# A nanobody against a Bryobacterales terminase

Let's begin with the surface our nanobody covers on its target, a terminase from Bryobacterales. It is largely helical, with a phenylalanine and a proline in the middle, acidic side chains to one side and arginines to the other. Every structure and binding effect you will hear about is computed rather than measured.

Here is the target, which may be a single domain of the protein: MPSSEFRLWADADRFARGALNFTPDPVQAEILRSTSRRILLNCCRQWGKSTVTAALIAHRLVHGGPRTLVVAVAPALRQSAELLHKTAAFLRLCDIRPRGDGRNQASLVLPNGARMVALPGRDATIRGFSAVSLLVFDEAARVPDETYFALRPMIAANSNAAIFAISTPHGQTGFFYDAWINGGSTWSRWQVTAPECPRIGPEFLEEERHNLTDIWFRQEYLCEFLQSQDCVFPADLVDAALFGSEDPL

And here is the starting binder: QVQLVESGGGLVQAGGSLRLSCAASGFTGSINEAHWYRQAPGKEREWVAAINADGDSKHYADSVKGRFTISRDNAKNTVYLQMNSLKPEDTAVYYCNVEIDISPNNFEDYWGQGTQVTVSS

Folding the sequences together gives this model.
Amino acid sequence: MPSSEFRLWADADRFARGALNFTPDPVQAEILRSTSRRILLNCCRQWGKSTVTAALIAHRLVHGGPRTLVVAVAPALRQSAELLHKTAAFLRLCDIRPRGDGRNQASLVLPNGARMVALPGRDATIRGFSAVSLLVFDEAARVPDETYFALRPMIAANSNAAIFAISTPHGQTGFFYDAWINGGSTWSRWQVTAPECPRIGPEFLEEERHNLTDIWFRQEYLCEFLQSQDCVFPADLVDAALFGSEDPL
Amino acid sequence: QVQLVESGGGLVQAGGSLRLSCAASGFTGSINEAHWYRQAPGKEREWVAAINADGDSKHYADSVKGRFTISRDNAKNTVYLQMNSLKPEDTAVYYCNVEIDISPNNFEDYWGQGTQVTVSS
């Protein structure tokens, strides 16, 4: 029989529980156990998407072999770098001390040769990357289509490569919405709204409902893909615009 | 063995049109997502257009929107790129990339060899 440690390392859910001291909620556990190579996660704010994503990445870096390459993309470098930093923190819990690659502003190189690179969306022209094992889009609904499609070829030389795209919605446009609605059975989909999240209490959620416009609450907490006519101004401008948020669809 | 053959490239005057074809063969399955890319000499490969399996979702790079149209004929396992109002900046080798659904939950990405498009001023 394989040892309990072998099962721990072979399954990202067990790896998270045993090696990362992270207990996934039921949906996080399903995602960690998934074998899908195309994952869409339409998740609310505060659910812990960065934590579960970092656990997934850490598992891939530790178990995927020395040629493993993970590329993480978000609209801004700060966002993708935060995901990289969470991943590094998990690796340290495994007594793994990653180093930078000396080339990229945000990178990890593990002793086993596995690598992770964090990139911003608009400047994510990747030269020299090939056979990417896992391509992660954080805040994917806000990543430009050109970035997404430019990066897809990087997984082509690796038959086990995967794409993981997570976001709150951002209108009925772009590759994230399109994959959600029109991507067919190739994509595995999970939706987690704030009422469904076990760590978000009803009092906090009611407070957020009162503090945000209806449009922003529906988008960020209820994970609704709103029509473009529903979004008139950025959230920081809504309080200054009398009656502006009542424009029709 | 899976083969992708691009065709339809050539030399054309600015303002002209070309239609590229990408014919896929050598498999028992269907084309999922398909894409066109291009690479000019000394430049990085650039995404041009994408189309989903059913053909009802299409995406374009900003530089080609309104001028290029991607389409597909699933009966022929062929993807097309109609290029209108061509500019010298469109000069490049054009590559087809397809994701082929070999069996349930099993798919692979493939690249064609490229076809040259040259737009003279």
């Amino acid at each position: 029989m394989p040892s309990s440690e072998f099962r721990l390392w072979a399954d990202a859910d067990r790896f998270a529980r045993g090696a990362l001291n992270f207990t996934p909620d039921p949906v996080q556990a399903e995602i960690l156990r998934s074998t899908s190579r195309r994952i869409l996660l339409n998740c609310c704010r505060q659910w812990g998407k960065s934590t579960v994503t970092a656990a997934l990445i850490a598992h891939r870096l530790v178990h995927g072999g020395p040629r493993t390459l993970v590329v993480a993309v978000a609209p801004a470098l700060r966002q993708s770098a935060e995901l990289l930093h969470k991943t590094a923190a998990f690796l340290r819990l495994c007594d793994i001390r990653p180093r930078g690659d000396g080339r990229n502003q945000a990178s990890l190189v593990l002793p086993n040769g596995a690598r992770m690179v964090a990139l911003p969306g608009r400047d994510a022209t990747i030269r020299g990357f090939s056979a990417v094992s896992l391509l992660v889009f954080d805040e994917a609904a806000r990543v430009p289509d050109e970035t997404y499609f430019a990066l897809r070829p990087m997984i082509a030389a690796n038959s086990n490569a995967a794409i993981f795209a997570i976001s709150t919605p951002h209108g009925q446009t772009g590759f994230f919405y399109d994959a959600w609605i029109n991507g067919g059975s190739t994509w595995s989909r999970w939706q987690v709204t704030a009422p469904e999240c076990p760590r978000i209490g009803p009092e906090f959620l009611e407070e957020e409902r009162h503090n945000l416009t209806d449009i922003w609450f529906r988008q960020e907490y209820l994970c609704e893909f709103l029509q473009s006519q529903d979004c008139v101004f950025p959230a920081d401008l809504v309080d200054a615009a009398l009656f502006g948020s009542e424009d029709p669809l | 063995q899976v083969q992708l053959v691009e065709s339809g490239g050539g030399l054309v005057q600015a303002g002209g049109s070309l239609r590229l074809s990408c014919a896929a063969s050598g498999f028992t399955g269907s084309i999922n997502e398909a894409h066109w890319y291009r690479q000019a000499p000394g430049k990085e490969r650039e995404w041009v257009a994408a189309i989903n399996a059913d053909g009802d979702s299409k995406h374009y790079a900003d530089s080609v929107k309104g001028r290029f149209t991607i389409s597909r004929d699933n009966a022929k396992n062929t993807v097309y790129l109609q290029m209108n109002s061509l500019k010298p900046e469109d000069t490049a080798v054009y590559y087809c990339n397809v994701e082929i659904d070999i069996s349930p939950n099993n798919f692979e990405d493939y690249w064609g060899q490229g076809t040259q498009v040259t737009v003279s001023s």

Residues are numbered sequentially along each chain, without an antibody numbering scheme. At the outset, the binder's H35, Y37, W47, A50 and H59 surround the target's F149, and W111 rests against the target's P153. On the acidic side, the binder's H59 hydrogen-bonds to the target's D145 and D178. On the basic side, the binder's E33, E99 and D109 form salt bridges with the target's R152, and E99 also reaches the target's R38.

Each design makes its substitutions in the best binder so far, which I'll call the working design.

## 1. E108→Q and D109→Q

Against the target, the form with E108→Q and D109→Q is predicted to perform better than the starting binder. Both substitutions remove a negative charge from CDR3. Q108 settles against the target's S159, which the glutamate only grazed. Q109 trades the salt bridge with the target's R152 for a hydrogen bond to its backbone and contact with A156. Nearby, the binder's N105 engages the target's T35, S36 and R37, while the binder's F107 loses a backbone hydrogen bond to R37.

With two other acidic partners already present, R152 can perhaps spare the aspartate, but we cannot divide the credit between the substitutions. Both go into the working design.

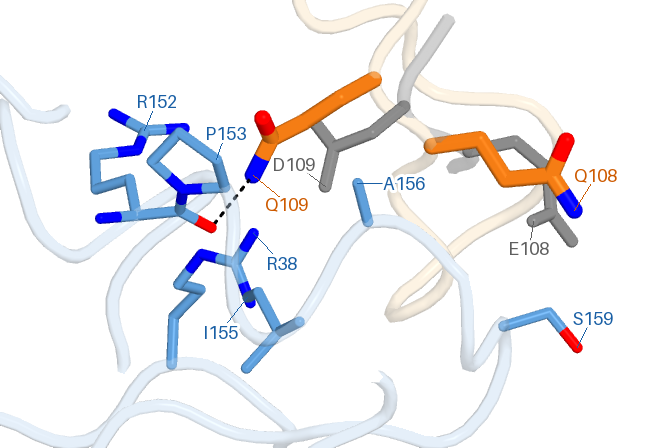
E108→Q and D109→Q, with old side chains in gray, new ones in orange and target residues, including R152, A156 and S159, in blue. Each close-up shows one of several predicted models, with close polar atoms joined by dashes; the text follows the consensus of the predictions, so the two can differ.

## 2. N106→Y

In this model, N106→Y appears to leave the binder far worse at binding the target. The CDR3 asparagine only brushes the target's R37 and S159, yet with tyrosine there is no reliable placement of the binder. A large ring may not suit this loop, though those faint contacts cannot tell us why. We keep N106.

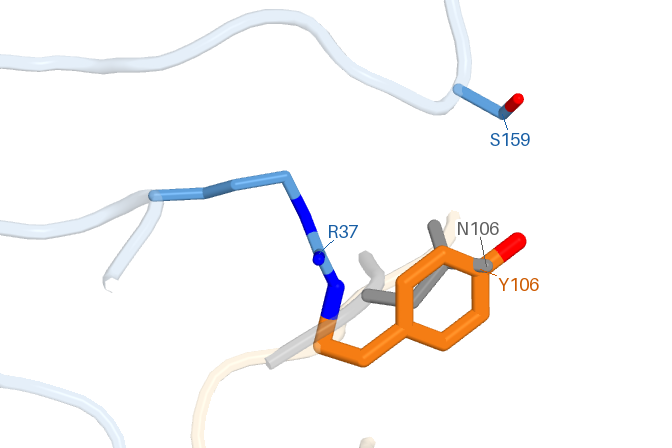
N106→Y beside the target's R37 and S159.

## 3. D56→G and Q109→F

If the binder is given D56→G and Q109→F, it will likely bind the target less well. In CDR2, glycine loses a marginal contact with the target's N182. In CDR3, phenylalanine lies against the target's R152, I155 and A156, but cannot make glutamine's hydrogen bond to the R152 backbone. The binder's F107 also leaves the target's T186.

The added nonpolar contact may not repay the lost bond, or glycine may loosen CDR2. Neither substitution stays.

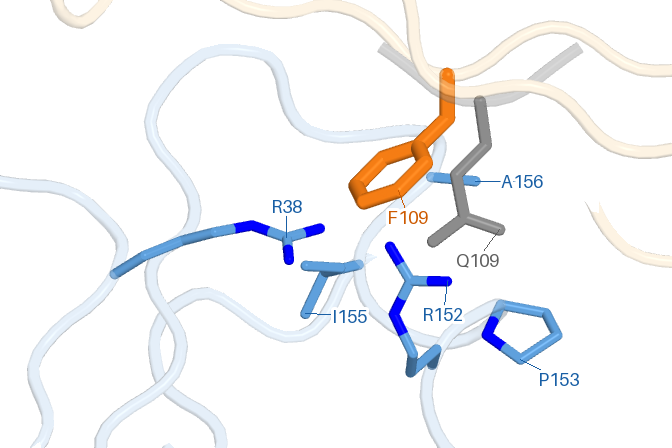
Q109→F near the target's R152, I155 and A156.

## 4. N106→S

With N106→S, predicted binding weakens. Serine still skims the target's R37, so little changes at the position itself. Next door, however, the binder's N105 loses its hydrogen bonds to the backbone of the target's T35 and R37. Position 106 may influence how its neighbor is presented, though that need not be the whole explanation. The asparagine remains.

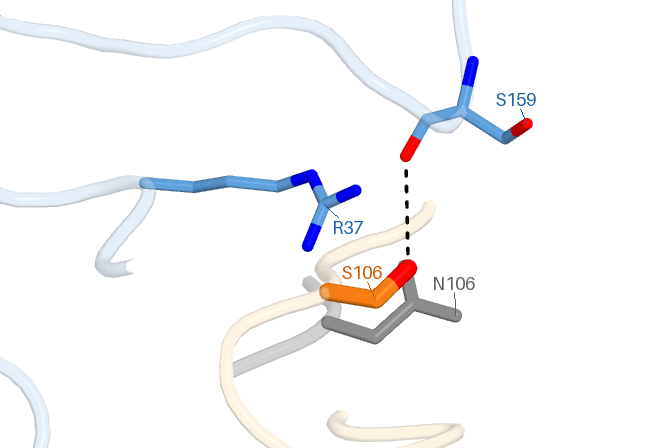
N106→S with the target's R37 and S159.

## 5. E99→K and F107→W

Against the target, the form with E99→K and F107→W is predicted to perform far worse than the working design. In CDR3, E99 bridges the target's R38 and R152, and F107 leans on the target's R38 and T186. The new design yields no trustworthy complex.

Putting a positive charge between two arginines is the obvious suspect, although the bulkier tryptophan could contribute. We carry neither forward.

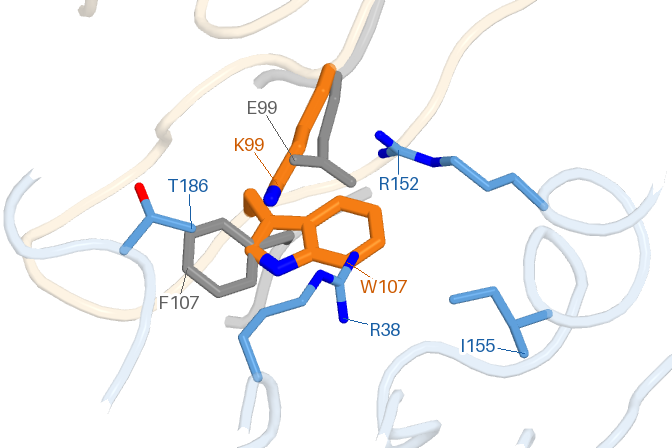
E99→K and F107→W, laid onto the earlier design's pose, near the target's R38, R152 and T186.

## 6. N52→L and H59→N

In this model, N52→L and H59→N together appear to leave the binder worse at binding the target. Both sit in CDR2. Where N52 hardly reached the target's N182, leucine rests against the target's D178. N59 keeps histidine's hydrogen bond to the target's D145 and its contact with F149, but loses the bond to D178. The binder's S57 also lets go of D178 and bonds to N182.

So the target's carboxylate loses hydrogen-bond partners and acquires a greasy neighbor, plausibly a poor exchange. The working design stands.

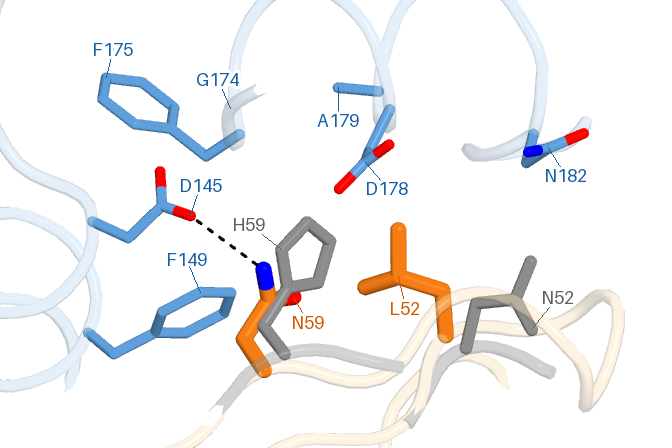
N52→L and H59→N among the target's D145, F149, D178 and N182.

## 7. E99→G

If the binder is given E99→G, it will likely bind the target far worse. Glycine removes the side chain that pairs with the target's R38 and R152, and no convincing bound arrangement emerges. This time no positive charge is added and nothing else changes, which suggests that the glutamate itself anchors the interface. We retain E99.

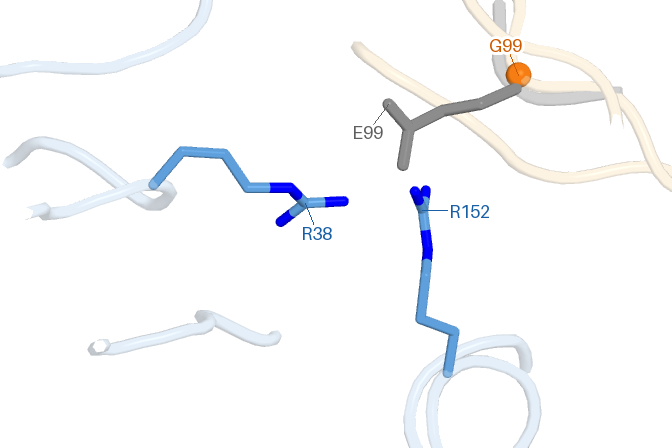
E99→G, laid onto the earlier design's pose, with the target's R38 and R152.

## 8. P104→D and N106→T

With P104→D and N106→T, predicted binding holds about steady. Neither proline nor aspartate at 104 makes a lasting contact with the target. T106 gains a hydrogen bond to the target's R37, while the binder's N105 loses contacts with the target's T35, S36 and R37. The gain and losses within CDR3 may roughly cancel, and we keep the working design.

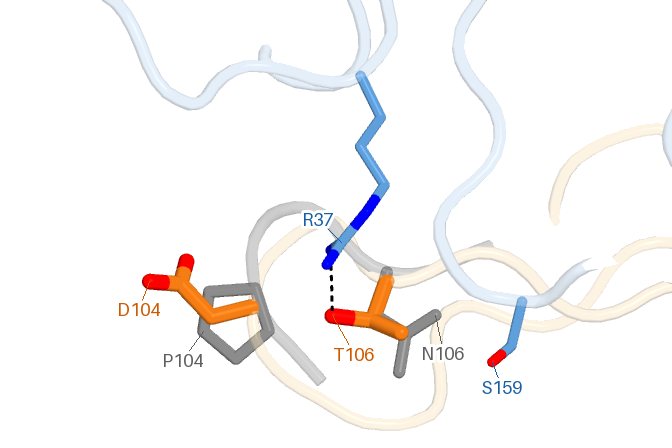
P104→D and N106→T near the target's R37 and S159.

## 9. A50→V

Against the target, the A50→V form is predicted to perform far worse than the working design. This CDR2 alanine sits directly against the target's F149, and with valine the binder finds no dependable position. A larger hydrophobic group sounds attractive beside an aromatic ring, but there is probably too little room for the branched side chain. Valine is set aside.

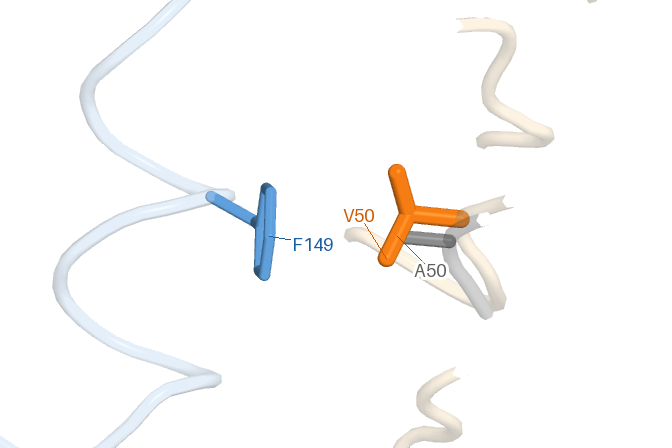
A50→V next to the target's F149.

## 10. N52→R

In this model, N52→R appears to leave the binder better at binding the target. Asparagine barely reached the target's N182. Arginine extends along the target's D178, A179 and N182 and forms a salt bridge with D178, while the binder's S57 adds a hydrogen bond to N182.

Recall that leucine also reached D178. Arginine brings a complementary charge as well, which likely explains its advantage at this acidic patch. R52 joins the working design.

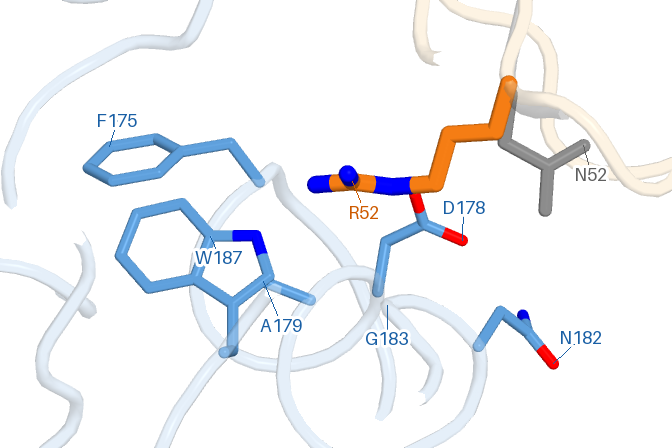
N52→R alongside the target's D178, A179 and N182.

## 11. D54→H and S57→E

If the binder is given D54→H and S57→E, it will likely bind the target far worse. Position 54 in CDR2 only grazes the target's N182, before and after. At 57, a serine that hydrogen-bonds to the target's D178 and N182 gives way to a glutamate pressed against D178. Lost bonds and repulsion between carboxylates are the likeliest cause, though the histidine is not tested alone. Both substitutions are dropped.

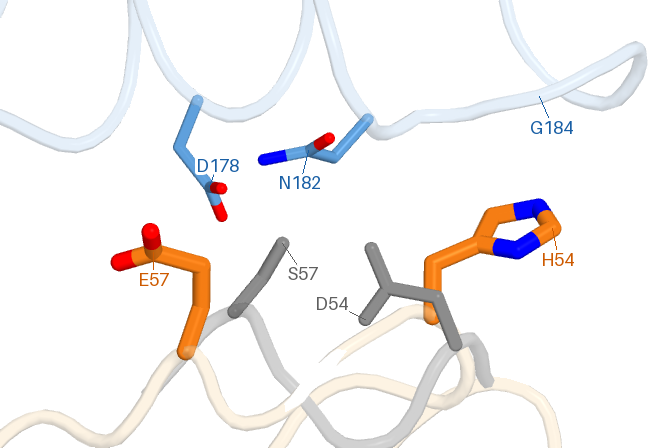
D54→H and S57→E near the target's D178 and N182.

## 12. A50→Y

With A50→Y, predicted binding weakens sharply. Tyrosine still touches the target's F149, but the surroundings suffer. The binder's H59 loses its hydrogen bond to the target's D178, and the binder's H35 and R52 lose close contact with the target's R152 and A179, respectively. As with valine, I read this as crowding, so tyrosine is not kept.

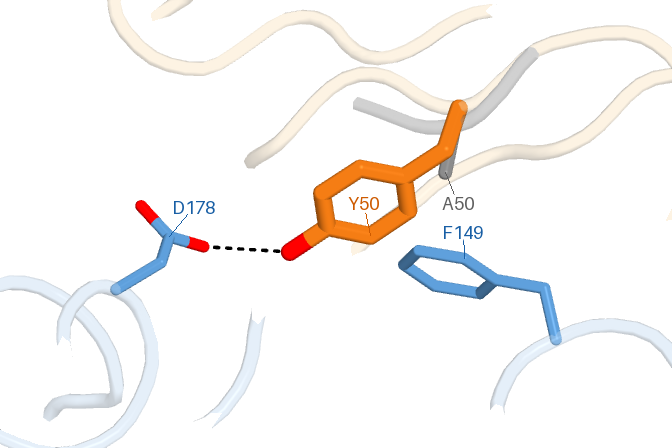
A50→Y with the target's F149 and D178.

## 13. A50→G

Against the target, the A50→G form is predicted to perform better than the working design. Glycine gives up steady contact with the target's F149. Elsewhere, the binder's N97 gains a hydrogen bond to the target's R152, while the binder's W47 loses contact with the target's D145 and N105 loses a backbone bond to the target's R37.

Taken with valine and tyrosine, this suggests that F149 needs space here, perhaps to settle among the surrounding binder rings. G50 is carried forward.

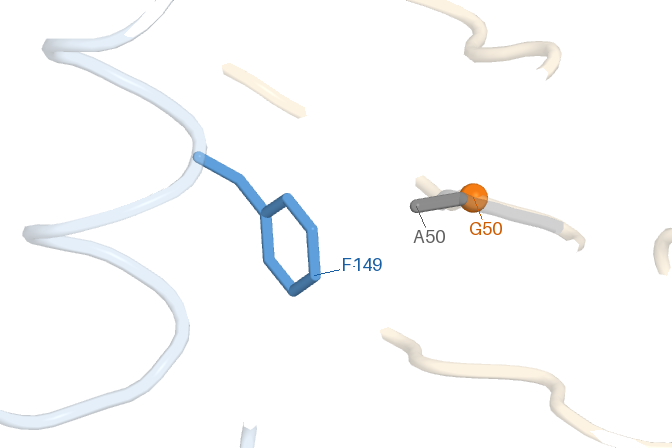
A50→G beside the target's F149.

## 14. N32→D and N106→S

In this model, N32→D with N106→S appears to leave the binder worse at binding the target. In CDR1, an asparagine that skimmed the target's T186 becomes an aspartate paired with the target's R38. Meanwhile, the binder's N105 loses contacts with the target's T35, S36 and R37.

N106→S was unfavorable alone in an earlier background, so it may outweigh the new salt bridge. We cannot judge D32 separately, and neither substitution stays.

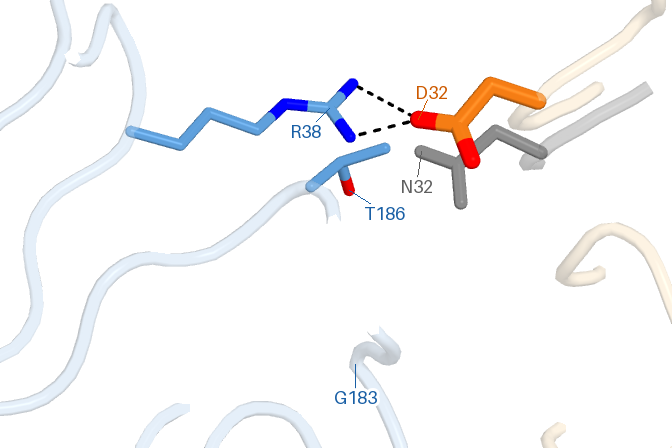
N32→D near the target's R38 and T186.

## 15. I102→Y and N106→S

If the binder is given I102→Y and N106→S, it will likely bind the target about as well as the working design does. Position 102 in CDR3 has no lasting target contact either way. S106 drifts away from the target's R37, and the binder's N105 loses close contact with the target's S36 and R37, though its hydrogen bonds survive.

Those surviving bonds may be why serine is tolerated here, but the contacts do not reveal tyrosine's role. The working design is unchanged.

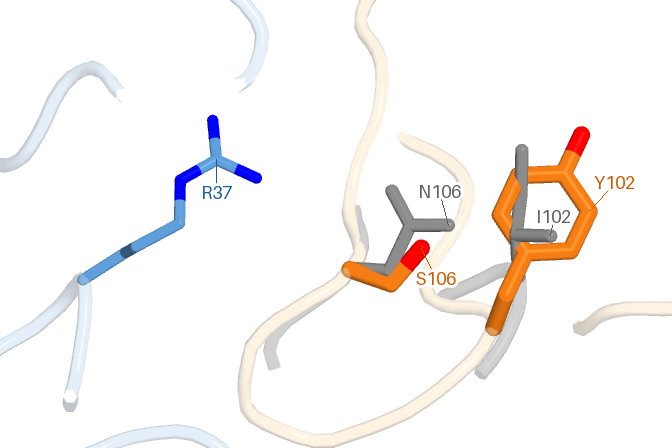
I102→Y and N106→S, with the target's R37.

## 16. G55→S and D101→L

With G55→S and D101→L, predicted binding improves. Neither original residue holds steady contact with the target. Now S55 in CDR2 brushes the target's N182, and L101 in CDR3 brushes the target's T186. The binder's N105 regains its backbone bond to the target's R37, although the binder's N97 loses its bond to the target's R152, and H35 and R52 fit less closely.

These mixed changes do not explain the gain well; altered loop shape or reduced negative charge might contribute. Both substitutions enter the working design.

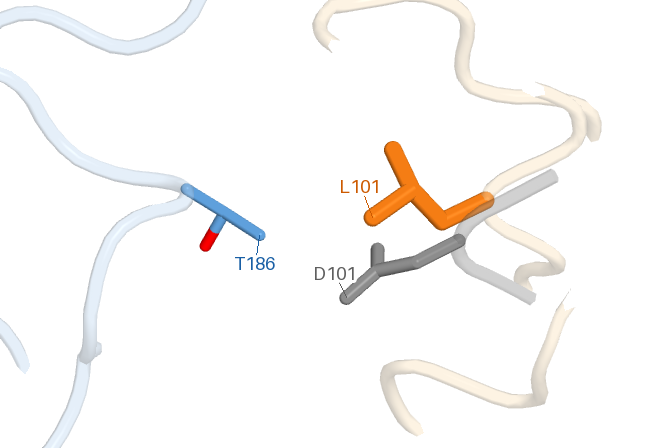
D101→L near the target's T186.

## 17. H35→E and S57→G

Against the target, the form with H35→E and S57→G is predicted to perform far worse than the working design. H35 in CDR1 lies against the target's F149 and hydrogen-bonds to R152, while S57 in CDR2 bonds to the target's D178 and N182. With both replaced, no credible complex forms in the model.

Glutamate might seem a natural partner for an arginine, but it lacks histidine's ring, and glycine lacks serine's hydroxyl. Either loss could be responsible, and we keep both original residues.

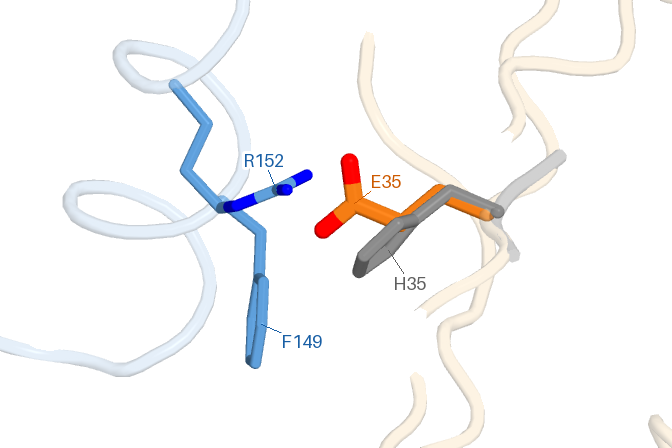
H35→E, laid onto the earlier design's pose, with the target's F149 and R152.

## What the predictions favor

The best binder overall is design 16, carrying A50→G, N52→R, G55→S, D101→L, E108→Q and D109→Q. It is predicted to bind far better than the starting binder, with a confidently modelled interface.

Here is its sequence: QVQLVESGGGLVQAGGSLRLSCAASGFTGSINEAHWYRQAPGKEREWVAGIRADSDSKHYADSVKGRFTISRDNAKNTVYLQMNSLKPEDTAVYYCNVEILISPNNFQQYWGQGTQVTVSS

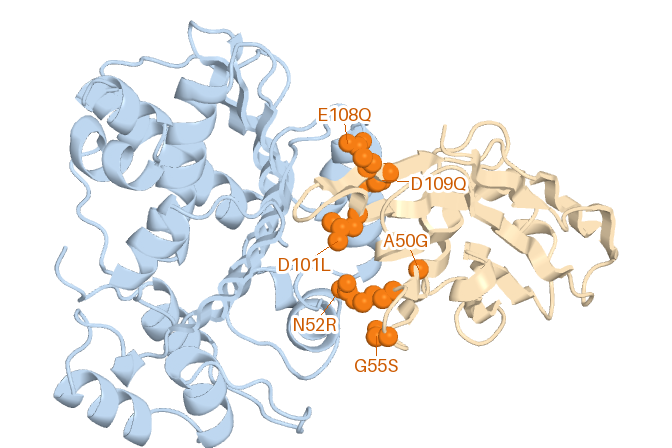
The whole final complex, with the target in pale blue, the binder in pale orange and side chains that differ from the start as orange spheres.

So what does this target want? Around its F149 and P153, the predictions favor the binder's rings at H35, Y37, W47, H59 and W111, with glycine leaving room at 50. Facing its R38 and R152, they favor keeping E99, supported by E33 at R152, with a neutral glutamine at 109 bonding to the backbone. Facing its D145, D178 and N182, they favor hydrogen-bond donors at binder positions 57 and 59 and a long, positive side chain at 52. Along the target's T35 to R37, the binder's N105 supplies hydrogen bonds, with F107 providing an aromatic surface nearby.

The predictions argue against bulk at binder position 50, tyrosine at 106, removing the glutamate at 99 and, most likely, any negative charge placed against the target's D178.